# Helical minibinder contacts with a Bacteroides DUF4377 protein

The site on this DUF4377 domain-containing protein from Bacteroides posed a mixed chemical problem. Proline-containing loops offered nonpolar surface and exposed backbone, while acidic residues and lysines lay nearby. A 67-residue, two-helix minibinder had to cover the nonpolar patches while accommodating both kinds of charge. All structures and effects on binding described here were a structure prediction model's estimates, not measurements.

Target sequence: MGMKFNLKWMNLIILCFFAALCSSCLDNEDDEDWSEVVNLYVASEKGEYYPQEYPNGLAPLEGIKIKEHPNDEWTIISINGIKGFVYEEGFEYYLRVEKTHLGNPPADGMDVIYKLIEIISKE

Starting binder: DLQEELEDYQEVLRLANAYYQYYAYQAQNGVISAEEAARLFAAVLRRRFRYLEYLRRRRLRRARRAQ

Predicted starting complex, target first:
């Protein structure tokens, strides 16, 4: 068994991806998503992002530090966590975003989506 | 919209690559078997694809309401 991990992994990835695409026909009537426009502070230094159920011993991914109000604690989300926004370390940002509260996300999934409307400042 | 869906898939792929590297390393070093590594990775993929499917259904609902 010389062809161990890579071949089985590739087949599993392709099968799982295809199966996920094929299962999209059902509607869920309990979806009560709602959105608001908020402003976000984004820190100039990256944060360490730990996804839900991230294994012990695995290095964290790159994240960004965000907060809505000056007195809030920083929260770290994925560096790709604001759709349409390309983060550059070293700049302090003030952003206008659409914040969507998901009504029925998977139990271990994100319950908020951010989408960039406008970069108010980049200093 | 198609760009947002692409961004979601790209994030899942970034996460999947990190998990793949980790479980592959553990299997190569005998910490877990290749079979256990495959099971753990498949579980990660199932969770992430379930989230992508949720987002896709949400986009379809939004598209219908906009019509």

In the starting model, binder helix 1 ran from target K115 and K83 to the loop around target P55, and helix 2 lay against the target loop from L102 to G109. Each trial mutated the best design so far, called the template. Target residues are labelled as such; all others belong to the binder.

## The middle of the two helices

In trial 1, E11D with Y54L was a probable impairment to binding. E11 in helix 1 had hydrogen-bonded to target S78 and N80. Y54 in helix 2 had rested against target L102, N104, P105 and P106 and hydrogen-bonded to the N104 backbone. The mutant could not be placed reliably, so its contacts were unknown. Either shortened side chain could have been responsible, and the starting design remained the template.

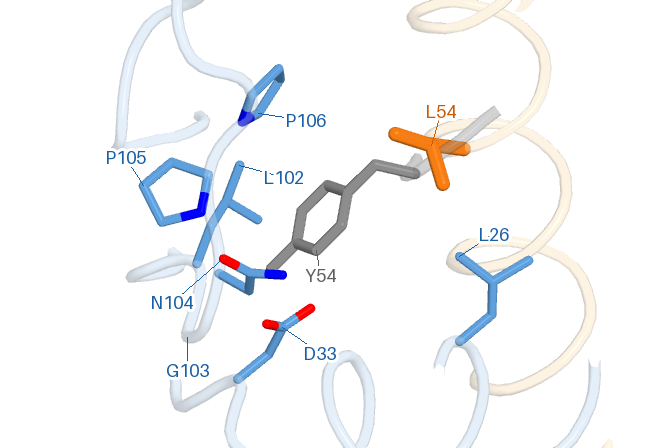
Y54L near target L102, N104, P105 and P106, with the old side chain in gray, the new one in orange and target residues in blue. Throughout, dashed lines are the polar contacts of just the one model drawn; the text goes by what most predictions agree on, which may be fewer bonds.

Trial 2 evaluated L15I in helix 1, and the result was a tighter predicted binder than the template. Leucine had touched target P51 and L61, whereas isoleucine touched only P51. Y22 also traded its contact with target P55 for G57. The β-branched side chain may have fitted better beside the proline, although the contacts did not explain the gain. L15I was carried forward.

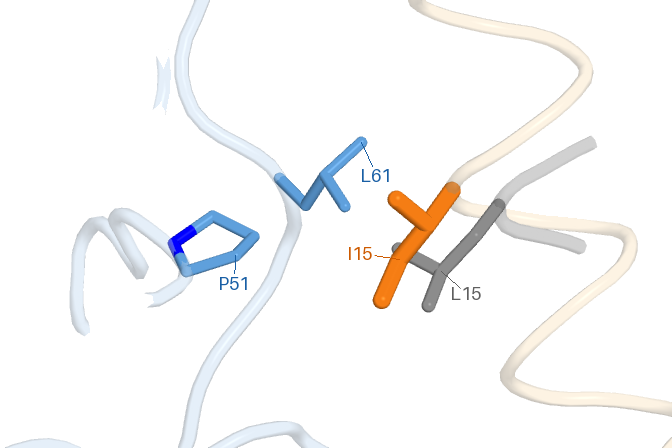
L15I beside target P51 and L61.

With A24K and R56I, in trial 3, the binder was predicted to bind worse. Position 24 in helix 1 made no persistent contact as either residue. R56 in helix 2 had grazed target A20, L21 and S23, and isoleucine settled against target F18 and L21 in the hydrophobic N-terminal stretch. These chemically compatible contacts did not account for the decline, and both mutations were dropped.

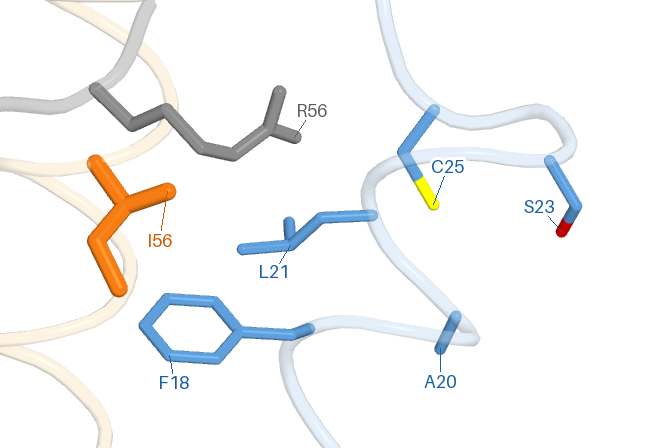
R56I near target F18, A20, L21 and S23.

In trial 4, A18F with Y51R was likely to give poorer binding. F18 in helix 1 reached target L61, which alanine had only brushed. In helix 2, Y51 had covered target P106 and G109; arginine kept G109 and hydrogen-bonded to the target M110 backbone, but left the proline. Elsewhere, I15 moved from target P51 to L61. Losing an aromatic ring over proline was a plausible cost, though crowding by F18 could not be excluded. Neither mutation was kept.

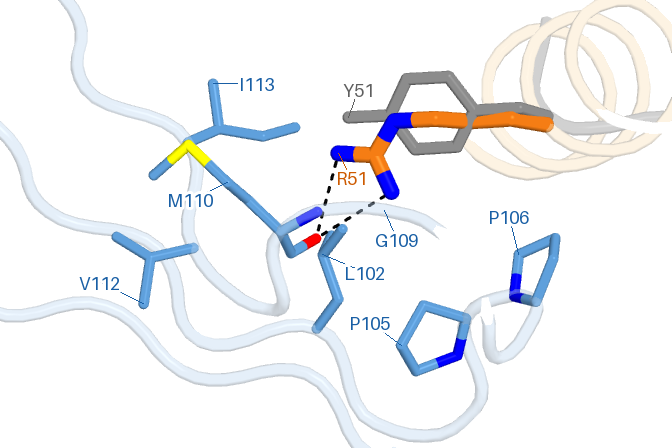
Y51R near target P106, G109 and M110.

Trial 5 paired A16L with Y51W, a probable improvement. Position 16 in helix 1 stayed clear of the target. W51 retained the tyrosine's contacts with target P106 and G109 and added L102, M110 and I113. The binder shifted, and R47 and R65 formed salt bridges with target E53 and D31, respectively. The larger indole plausibly filled this nonpolar patch better, but leucine might also have helped by supporting the binder's fold. Both mutations entered the template.

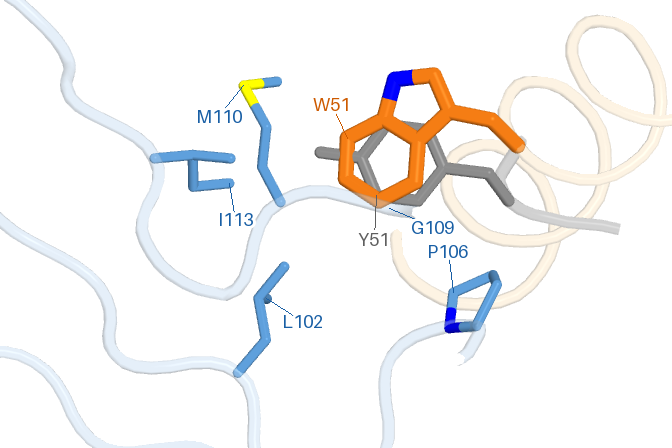
Y51W among target L102, P106, G109, M110 and I113.

## The edges of the interface

Trial 6 evaluated F49M in helix 2, which gave a binder predicted to be about as tight as the template. Phenylalanine had contacted target I13 and F17, and methionine contacted I14 and F17. One hydrophobic side chain apparently served as well as the other, and F49 was retained.

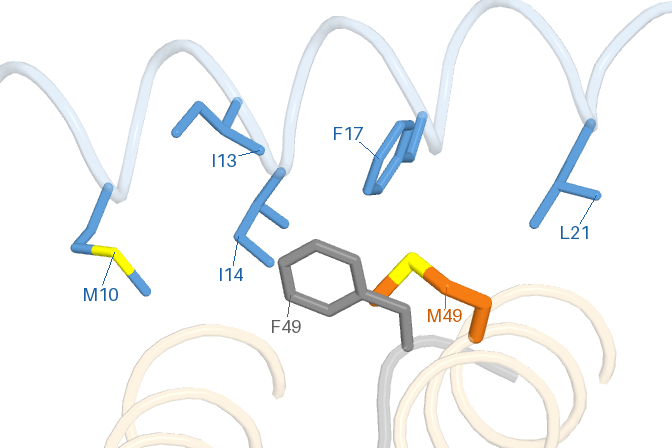
F49M near target I13, I14 and F17.

With Y22V, in trial 7, the binder was expected to bind worse. The tyrosine in helix 1 had spanned target P55, G57 and L58, but valine reached only L58. New hydrogen bonds from Y19 to the backbone of target Q52 and Y54 did not compensate. This loop seemed to need a broad side chain at position 22, and the tyrosine stayed.

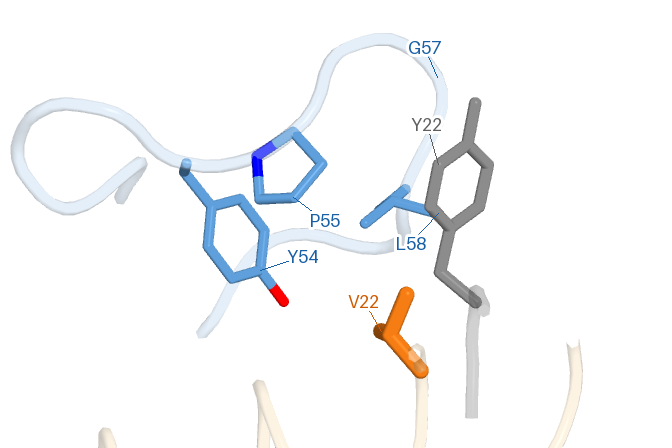
Y22V beside target P55, G57 and L58.

In trial 8, R65N was likely to leave binding comparable. Near the end of helix 2, arginine had formed a salt bridge with target D31, whereas asparagine found no lasting partner. An ion pair at the rim can be worth little because water competes for both charges. The template was unchanged.

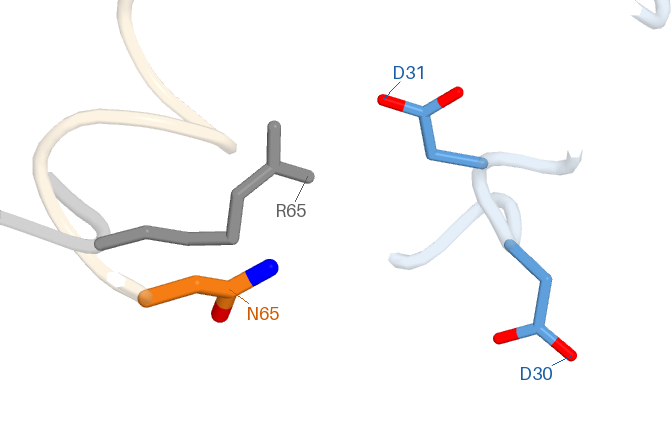
R65N near target D30 and D31.

R61Y, in trial 9, made probably no difference to binding. This arginine, one turn earlier in helix 2, had only skimmed target D30, and tyrosine made no consistent contact. There was apparently little to lose, and the mutation was not adopted.

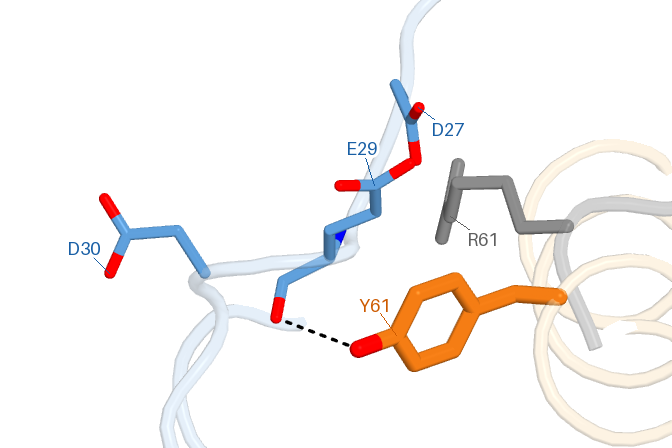
R61Y near target D27, E29 and D30.

## The target's P55 loop and N-terminal stretch

Trial 10 evaluated Y19V in helix 1, and the result was a tighter predicted binder than the template. Valine gave up the tyrosine's hydrogen bond to the target E53 backbone but still contacted target Y54 and P55. Meanwhile, Y22 hydrogen-bonded to the target N56 backbone, Y23 reached target P55, and R47 lay against target E53. The smaller residue may have let its neighbours settle onto the loop. R65 lost its salt bridge, which trial 8 had suggested was dispensable. Y19V was carried forward.

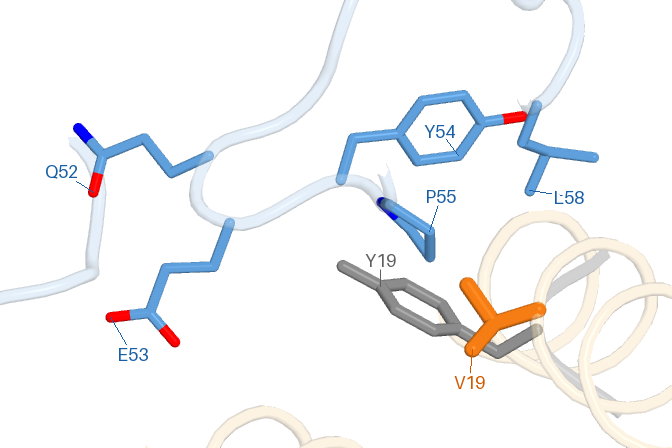
Y19V beside target E53, Y54 and P55.

With F49M on this new template, in trial 11, the binder was predicted to bind about equally well. F49 no longer held a regular contact, whereas methionine reached target I14 and F17, and L45 met target I13. Added contact with the N-terminal stretch brought no evident benefit, so F49 stayed.

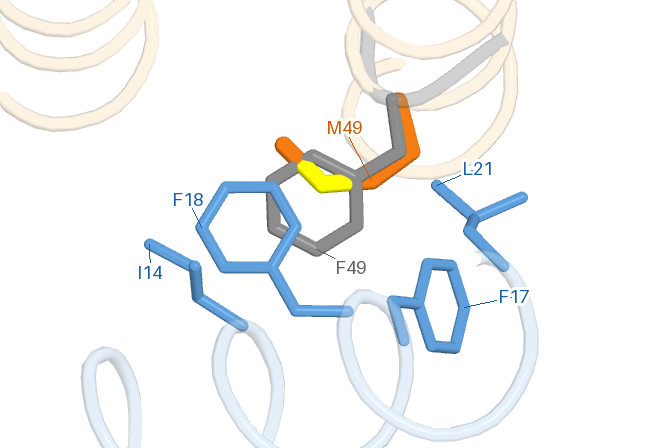
F49M near target I14 and F17, with the old binder overlaid on the new pose.

In trial 12, R48Y in helix 2 was likely to give comparable binding. Both residues hydrogen-bonded to the target Q52 backbone, and tyrosine also leaned against that glutamine. R47 lost its packing against target D108, and W51 its contact with target G109. Gains and losses may have cancelled, and the positive charge appeared unnecessary. R48 was retained.

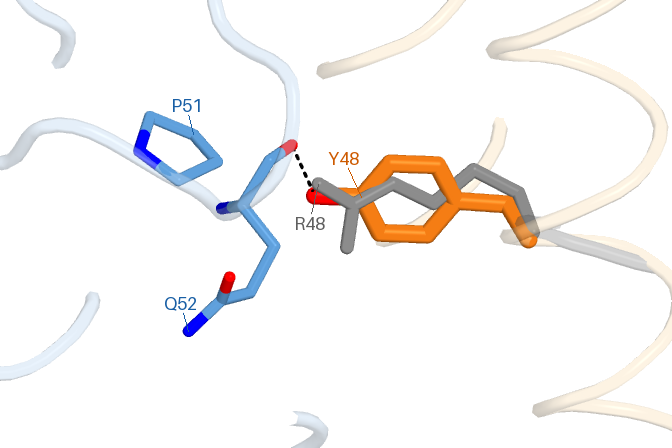
R48Y beside target P51 and Q52, with the old binder overlaid on the new pose.

## The target's P106 loop and lysines

Trial 13 combined I15L with W51R, a probable impairment and a large one. L15 touched target Y54 and L61 as well as P51. R51, as in trial 4, contacted target G109 and hydrogen-bonded to the M110 backbone, giving up the indole's packing against target L102, P106, M110 and I113. The salt bridge from R47 to target D108 also disappeared. Uncovering the nonpolar patch probably hurt, but reversing the favorable L15I could have contributed too. Both mutations were discarded.

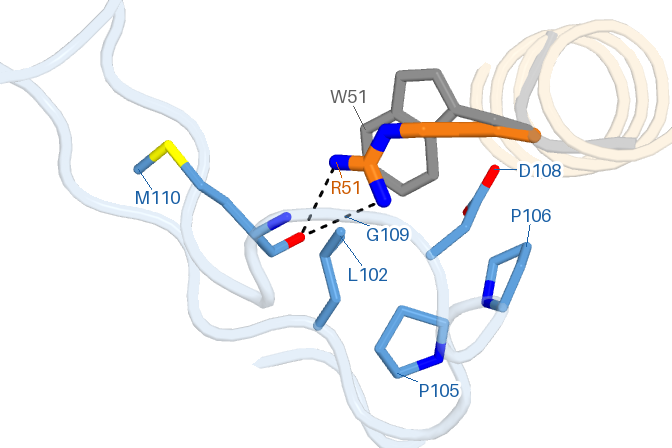
W51R near target L102, P106, G109 and M110, with the old binder overlaid on the new pose.

Trial 14 evaluated Y54R, which gave a looser predicted binder than the template. Arginine exchanged the ring's contacts with target L102, N104, P105 and P106 for a salt bridge to target D33 and a hydrogen bond to the target G103 backbone. The binder shifted, and R58 left target L102. The new polar bonds apparently could not replace aromatic packing, a reading also compatible with the Y54L-containing mutant of trial 1. Y54 was kept.

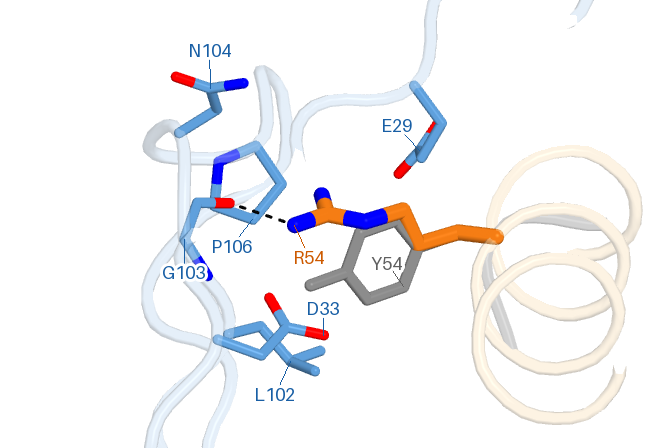
Y54R near target D33, L102, G103 and P106, with the old binder overlaid on the new pose.

With D8S in helix 1, in trial 15, the binder was predicted to bind far worse. Aspartate had formed a salt bridge with target K83, which the neutral serine scarcely reached. The binder moved, E4 lost its salt bridge and packing with target K115, and E7 lost contact with target K83. New contacts at I15 did not make up for this. D8 appeared to anchor this end of the helix and was retained.

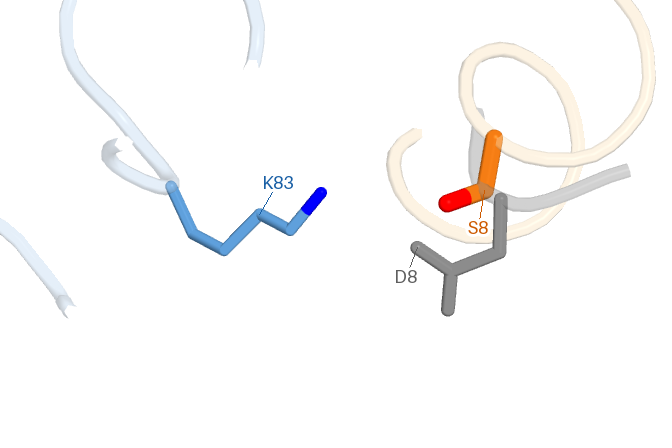
D8S beside target K83, with the old binder overlaid on the new pose.

In trial 16, E7D was likely to leave binding comparable. Glutamate had lain along target K83 and hydrogen-bonded to the target G84 backbone, while the shorter aspartate maintained neither contact. These interactions therefore seemed less important than the adjacent D8 salt bridge, although the retained negative charge might still have helped. The template stayed as it was.

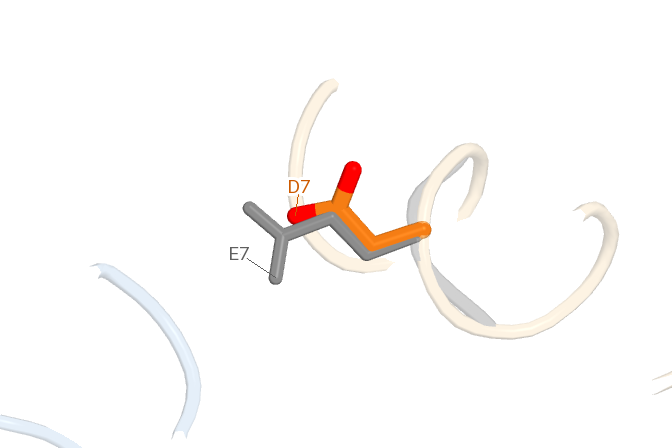
E7D, with the old binder overlaid on the new pose and no target residue close enough to be drawn.

## Binder positions 24, 48 and 49

Trial 17 paired A24V with R48Y, with probably no net effect on binding. Neither alanine nor valine at position 24 engaged the target. Y48 again kept the hydrogen bond to the target Q52 backbone and added packing there, while W51 lost target G109. The result matched R48Y alone, suggesting that valine added little, and neither mutation was adopted.

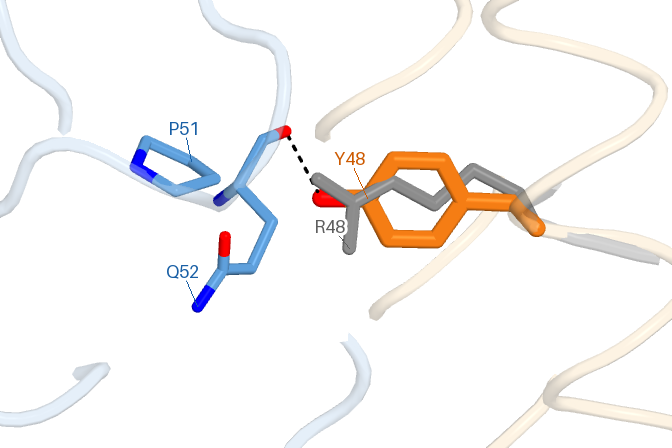
R48Y next to target P51 and Q52, with the old binder overlaid on the new pose.

Trial 18 evaluated A24V with F49M, and the binder was predicted to be about as tight as the template. V24 remained out of contact, and M49 again reached target I14 and F17 where phenylalanine had no stable partner. Y20 met target M10, while R62 came near the like-charged target K115. These changes had no evident net effect, and the template was retained.

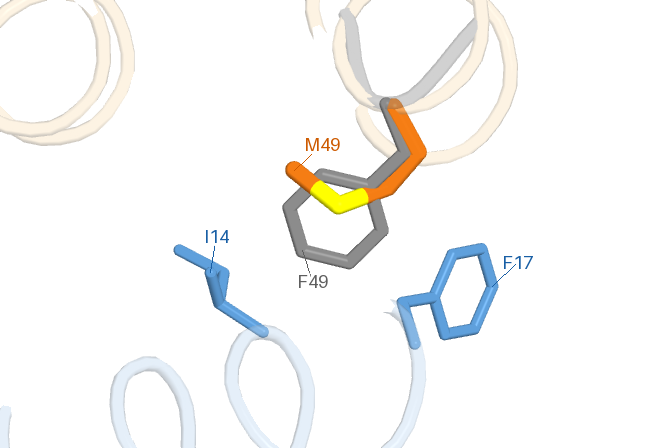
F49M beside target I14 and F17, with the old binder overlaid on the new pose.

## What the target wants from a binder

The best design was the template from trial 10, carrying L15I, A16L, Y19V and Y51W. It was predicted to bind far better than the starting design, with a confidently modelled interface.

Final binder: DLQEELEDYQEVLRILNAVYQYYAYQAQNGVISAEEAARLFAAVLRRRFRWLEYLRRRRLRRARRAQ

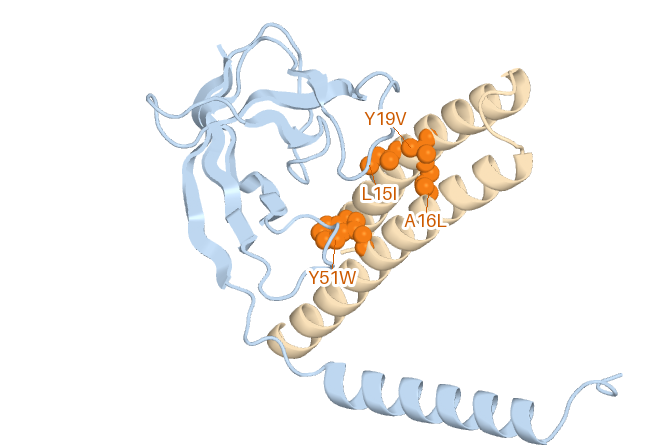
The final complex, with the target in pale blue, the binder in pale orange and side chains that differ from the start as orange spheres.

On helix 1, the predictions favored an acidic residue at position 8 facing target K83, compact β-branched residues at 15 and 19 against target P51, Y54 and P55, and tyrosine at 22 across the target P55–L58 loop. On helix 2, they favored aromatic rings over the target P106 loop: tyrosine at 54 and tryptophan at 51, although W51 was only introduced together with L16.

Polar contacts surrounded this core. E4 paired with target K115, E11 and R14 hydrogen-bonded to target S78, R47 bridged to target E53 and D108, and R58 to target D33. None of these binder residues was mutated alone, so their individual value remained unknown. Positions 7, 48, 49, 61 and 65 tolerated the substitutions tried.

The predictions argued against removing the charge at position 8, shrinking Y22, or trading the rings at 51 and 54 for arginine, even when it formed new polar bonds. Extra hydrophobic contact with the target's N-terminal stretch brought no predicted gain.